Interviewer: The target is a DUF6129 domain-containing protein from Hyphomicrobiales.

Its sequence is: MTVNSNDLAEIGKELTAAGVDGALFATLRGRFPHLSWTRCDASDVVEEPFQTIGGFDLHLIDTRDHCVHIVSDPEHATGIILATRSATA

The starting nanobody is: EVQLVESGGGLVQPGRSLTLSCAASGFDVDYRSMGWYRQAPGKQRELVAAIAFDNDYQADSVKGRFTISRDNAKNSIYLQMNSLRPEDTALYYCARILFRRNGGGTFVWGQGTQVTVSS

All structures and outcomes here are model predictions, untested by experiment.

What does L98Y in the binder's CDR3 do?

Designer: It improves predicted binding and becomes the parent, the design that further mutations build on. Tyrosine lies against target D44 and V46, as leucine does, and its ring may cover that patch better. Elsewhere, binder R32 gains a salt bridge to target D41, while binder G104 loses a backbone hydrogen bond to target V68.

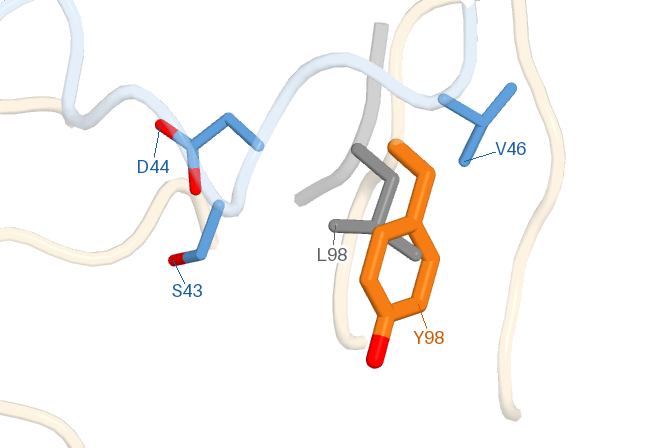
L98Y beside target S43, D44 and V46, with the old side chain gray, the new one orange and target residues blue. Each close-up shows one of several predicted models, with close polar atoms joined by dashes; some don't hold up in repeat predictions, and the text doesn't count them.

Interviewer: And F99L, next door?

Designer: That mutant ranks lower. Phenylalanine nestles among target C40, D44, V45, V68, I70 and I81, a mostly hydrophobic patch. Leucine keeps the backbone hydrogen bonds to target D44 and V46 but loses the packing, probably because it is smaller and differently shaped. Binder R100 also loses its backbone bond to target I70.

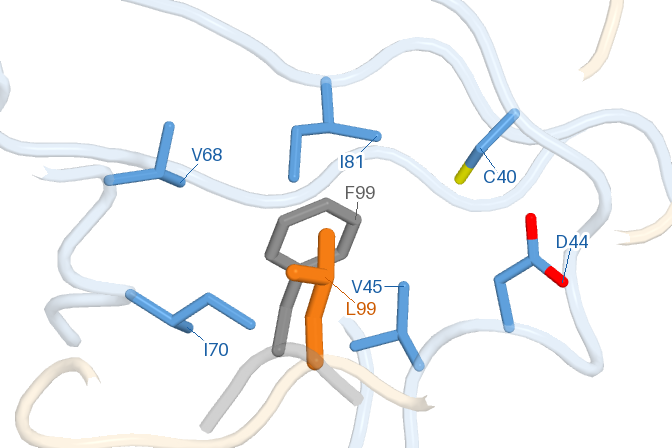
F99L with target C40, D44, V45, V68, I70 and I81.

Interviewer: What about F99S together with G104Y, both in CDR3?

Designer: Computed binding goes down sharply, and no reliable bound arrangement emerges. In the parent, G104 only grazes target C67, V68 and H69, whereas F99 packs extensively. Trading that ring for a small polar serine is the likelier cause, but the two mutations are not separated here.

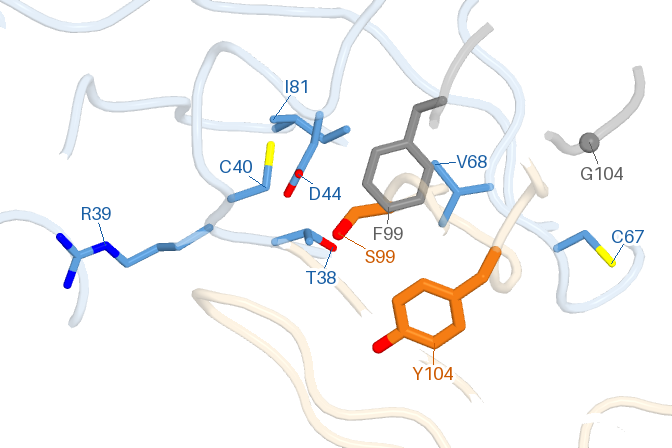
F99S and G104Y laid onto the parent's pose, with target T38, R39, C40, D44, C67, V68 and I81.

Interviewer: How does R32V in CDR1 fare?

Designer: It ranks far lower. The parent's arginine forms a salt bridge with target D41 and a hydrogen bond with target S43. A short, nonpolar valine side chain can supply neither, which may be why the mutant cannot be placed on the target with confidence.

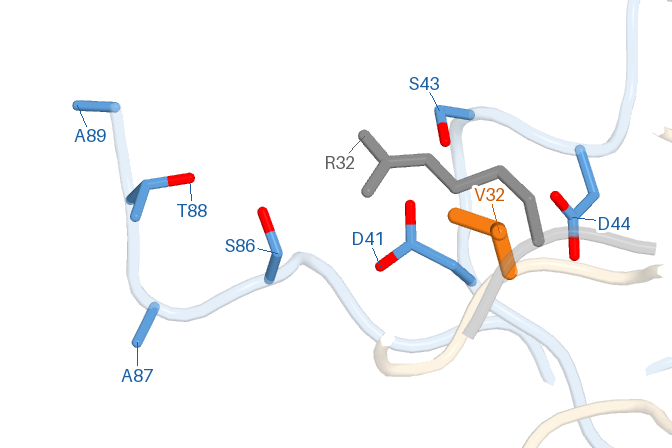
R32V with nearby target residues, including D41, S43 and D44.

Interviewer: What happens with R96N in CDR3?

Designer: Predicted binding is greatly reduced, and the binder's position becomes uncertain. R96 pairs with the negative charge of target D44 and hydrogen-bonds to the backbone of target S43, both in a helical turn. Asparagine is polar, but it is neutral and presumably too short to take over that role.

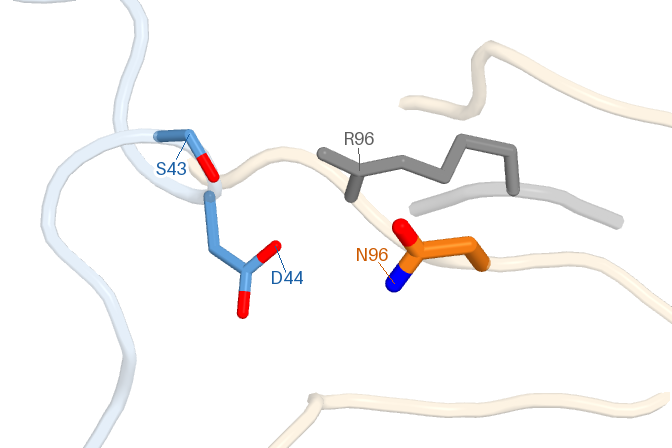
R96N beside target S43 and D44.

Interviewer: Back at binder position 99, what does F99D do?

Designer: It is predicted to weaken binding severely, leaving no trustworthy complex. Aspartate removes the ring and would put a negative charge among target V45, V68, I70 and I81, close to the acidic D44. Stripping water from a charge in such surroundings is likely to be costly.

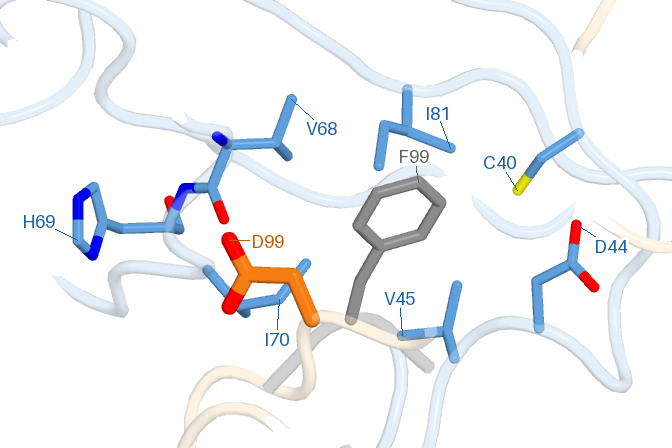
F99D laid onto the parent's pose, with target C40, D44, V45, V68, H69, I70 and I81.

Interviewer: And R96Y?

Designer: This mutant ranks far below the parent, with no dependable pose. Tyrosine is large and can donate a hydrogen bond, but it cannot form the salt bridge to target D44. Together with the asparagine result, that suggests the position needs arginine's positive charge as well as its reach.

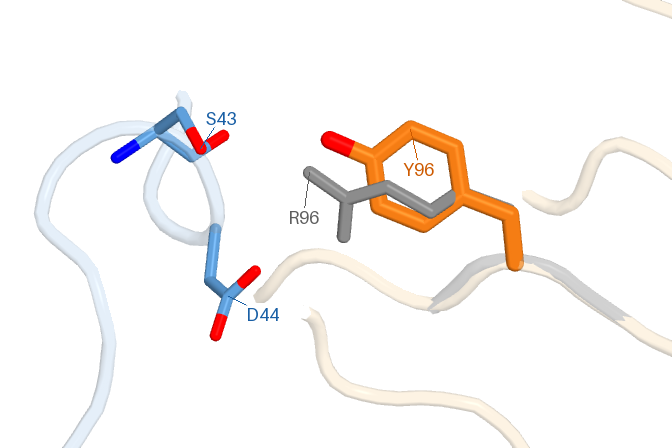
R96Y laid onto the parent's pose, beside target S43 and D44.

Interviewer: What comes of pairing Y31G in CDR1 with G104F?

Designer: Predicted binding is essentially unchanged, so the parent stays. Y31's packing against target S86 gives way to glancing contact with target D41 and D44, and F104 finds no steady partner. Binder R101 gains a backbone bond to target I70, and binder N102 packs against and hydrogen-bonds to target H69. Meanwhile, binder R32 loses its bond to target S43, and binder F53 and F99 lose packing against target C40 and D44, respectively. The gains and losses may cancel.

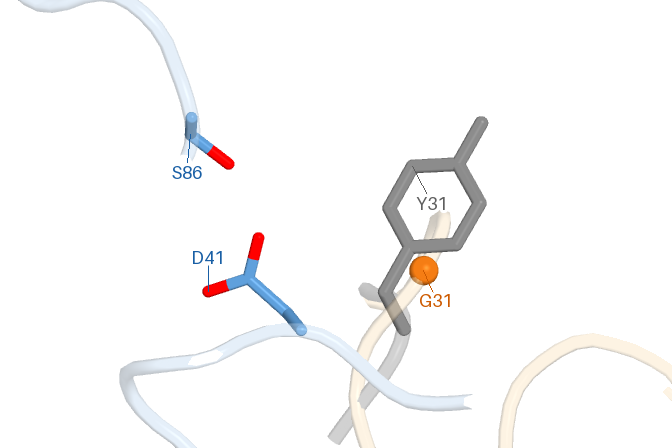
Y31G beside target D41 and S86.

Interviewer: How about F99V with G104N?

Designer: Computed binding falls steeply, and the complex is too uncertain to read contacts from. Valine is hydrophobic but probably too small to span the patch that phenylalanine covers, from target C40 to V68 and I81. G104N alters a residue at the fringe of the interface, though it could contribute.

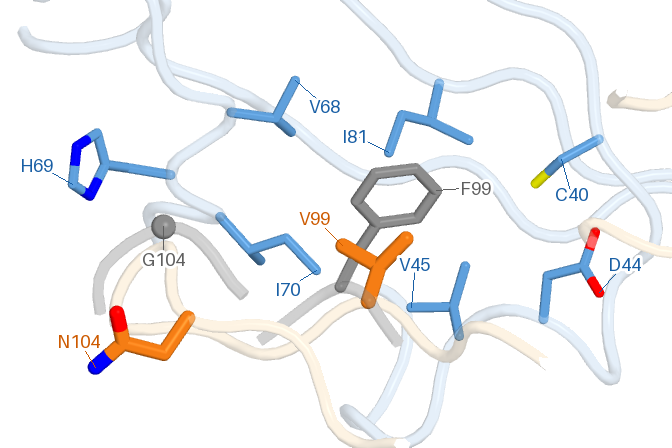
F99V and G104N with target C40, D44, V45, V68, H69, I70 and I81.

Interviewer: What does R32H give?

Designer: A much lower rank, and no convincing placement. Histidine can form hydrogen bonds, but it is shorter than arginine and mostly neutral. Like valine, it probably cannot replace the salt bridge to target D41 while also reaching target S43.

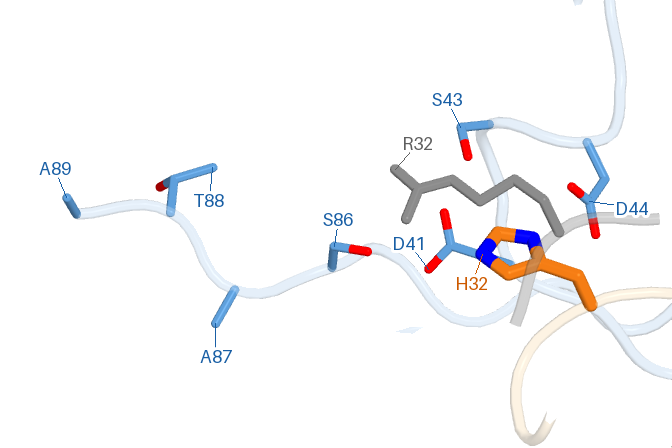
R32H with nearby target residues, including D41, S43 and D44.

Interviewer: Turning to CDR2, what about F53P?

Designer: Predicted binding drops heavily, with no well-defined complex. The parent's phenylalanine rests against R39 and C40 on a target strand. Proline removes that broad surface and also constrains the binder's backbone, and either effect could be responsible.

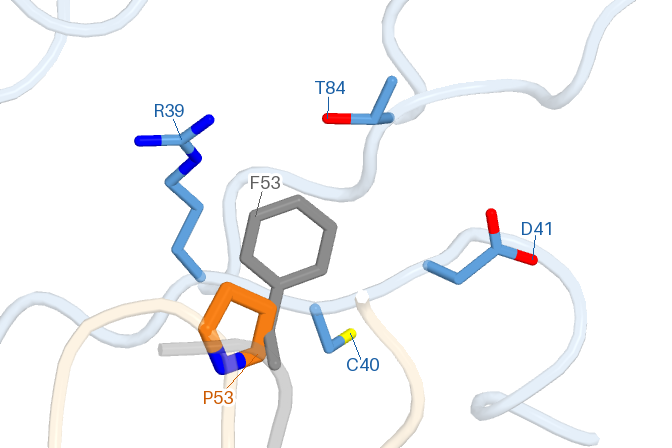
F53P with target R39, C40, D41 and T84.

Interviewer: And S33H in CDR1?

Designer: It ranks higher and joins L98Y in the parent. Serine packs against target D44 and hydrogen-bonds to it through both side chain and backbone. Histidine keeps only the backbone bond, so the contacts do not explain the gain.

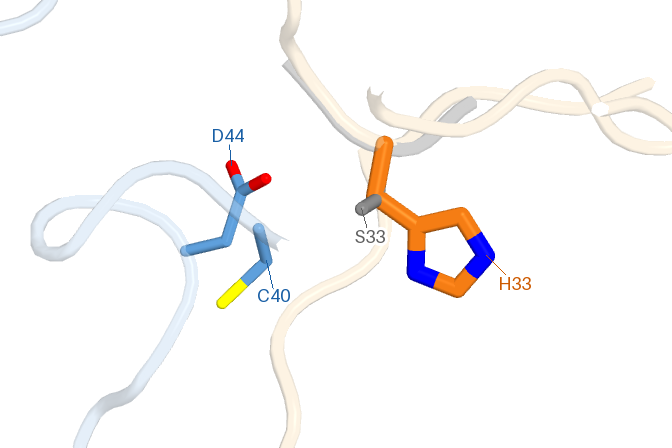
S33H beside target C40 and D44.

Interviewer: What happens when F53Y is combined with I97K in CDR3?

Designer: Computed binding goes up, and both are carried forward. Tyrosine preserves the ring's packing against target R39, C40 and D41 and extends it to T84. Lysine, like isoleucine before it, only brushes target D44, while binder R32 now packs against that residue. Wider ring contact could help, as could positive charge near an acidic patch, but neither mutation is assessed alone.

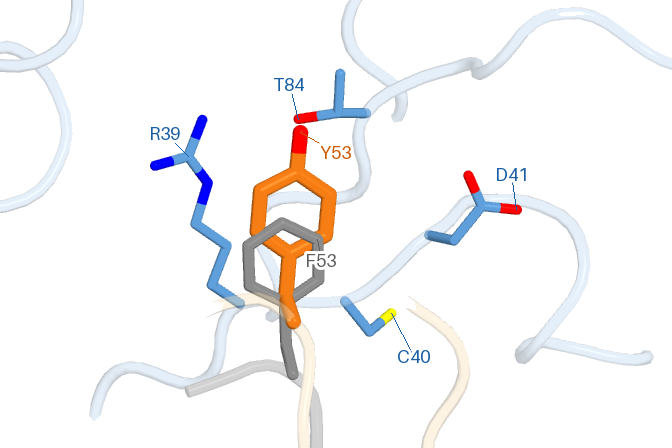
F53Y with target R39, C40, D41 and T84.

Interviewer: How does R100S in CDR3 compare?

Designer: It is predicted to strengthen binding and becomes the parent. Both residues hold target I70 through a backbone-to-backbone hydrogen bond, which does not require arginine's side chain. Binder F99 gains packing against target T38, and binder R101 gains a backbone hydrogen bond to target H69. Perhaps the smaller residue lets the loop settle more snugly.

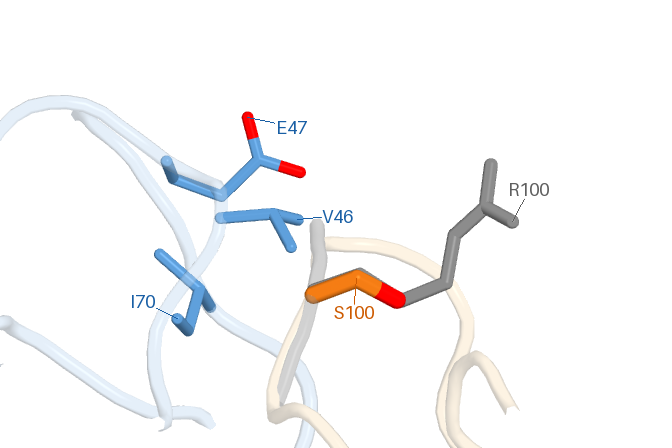
R100S with target V46, E47 and I70.

Interviewer: What about Y98D plus F99I?

Designer: The pair ranks far lower and yields no credible bound structure. It removes adjacent rings, one lying on target D44 and V46 and the other in the hydrophobic patch. Aspartate may be repelled by target D44, and isoleucine may fit the patch poorly, but their shares of the loss are unknown.

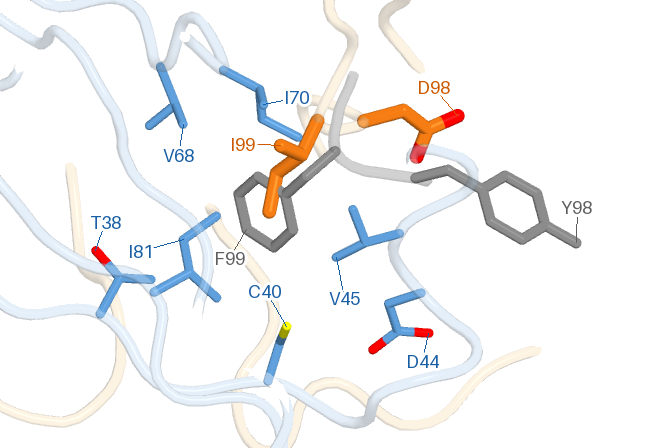
Y98D and F99I with target T38, C40, D44, V45, V68, I70 and I81.

Interviewer: What is the effect of H33Y?

Designer: Predicted binding is reduced, so histidine stays. The backbone hydrogen bond to target D44 persists, and binder R101 even gains packing against target I70. Serine, histidine and tyrosine all make that backbone bond, and the contacts leave the preference for histidine unexplained.

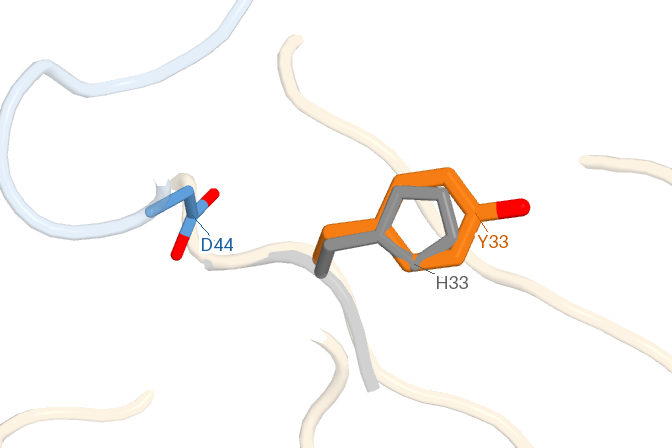
H33Y beside target D44.

Interviewer: And F99L on the current parent?

Designer: Computed binding goes down, as it does on the earlier parent. Leucine keeps the backbone bonds to target D44 and V46, and here it also packs against V45 and V68. It loses the ring's packing with target T38, C40, D44 and I81, suggesting that it fills only part of the site.

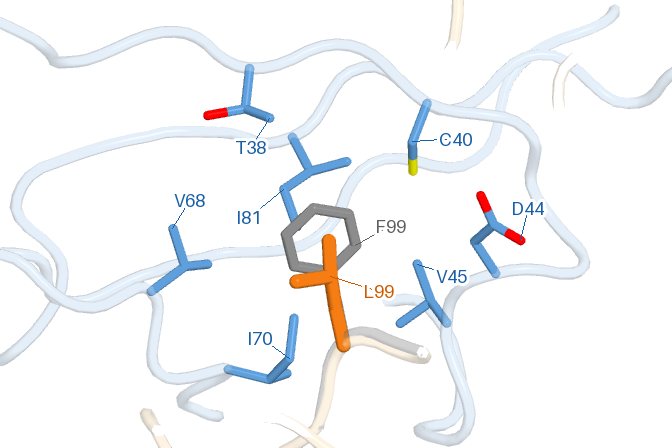
F99L with target T38, C40, D44, V45, V68, I70 and I81.

Interviewer: How does Y53A with Y98N turn out?

Designer: It is predicted to weaken binding greatly, and the docking is unreliable. Alanine is probably too small to cover target R39, C40, D41 and T84, while asparagine offers less surface to target D44 and V46. Either lost ring could matter, or both.

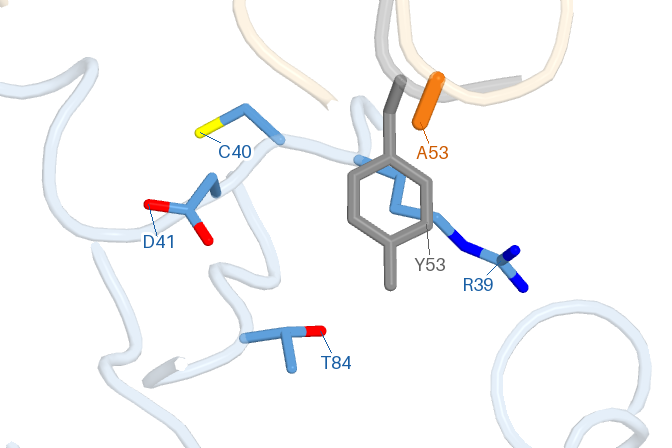
Y53A laid onto the parent's pose, with target R39, C40, D41 and T84.

Interviewer: Which design ranks highest overall?

Designer: The one carrying S33H, F53Y, I97K, L98Y and R100S. It ranks far above the start, and its interface is predicted with confidence.

Its sequence is: EVQLVESGGGLVQPGRSLTLSCAASGFDVDYRHMGWYRQAPGKQRELVAAIAYDNDYQADSVKGRFTISRDNAKNSIYLQMNSLRPEDTALYYCARKYFSRNGGGTFVWGQGTQVTVSS

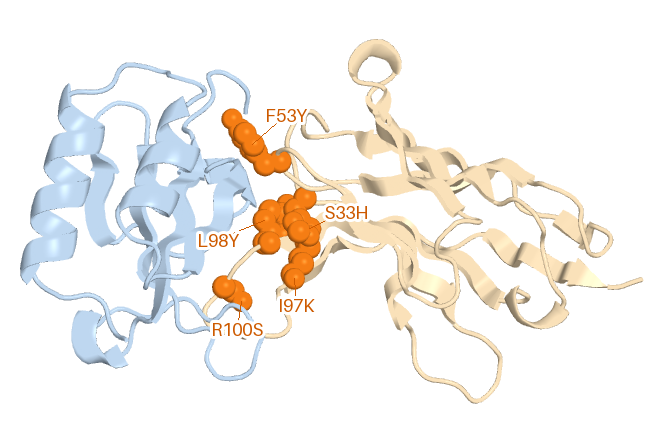
The final complex, with the target pale blue, the binder pale orange and side chains that differ from the start as orange spheres.

Interviewer: So what does this target want from a binder?

Designer: The predictions favor phenylalanine at binder position 99, filling the patch around target C40, V45, V68 and I81 while its backbone bonds to D44 and V46. They also favor aromatic rings at binder 53 and 98, both tyrosine in the best design, lying against the target's R39 to D41 strand and against D44 and V46, respectively.

Around this packing, they favor complementary charges, especially arginines at binder 32 and 96 facing target D41 and D44. Binder D54 and R101 form further salt bridges to target R39 and E47, though no mutant probes them. At binder 33 and 100, where the contacts run through the backbone, histidine and serine are preferred among the residues tried.

The changes to avoid, on these predictions, are smaller or polar replacements for F99, neutral residues in place of R32 or R96, proline at 53, tyrosine at 33, and combinations that strip the binder of its interface rings.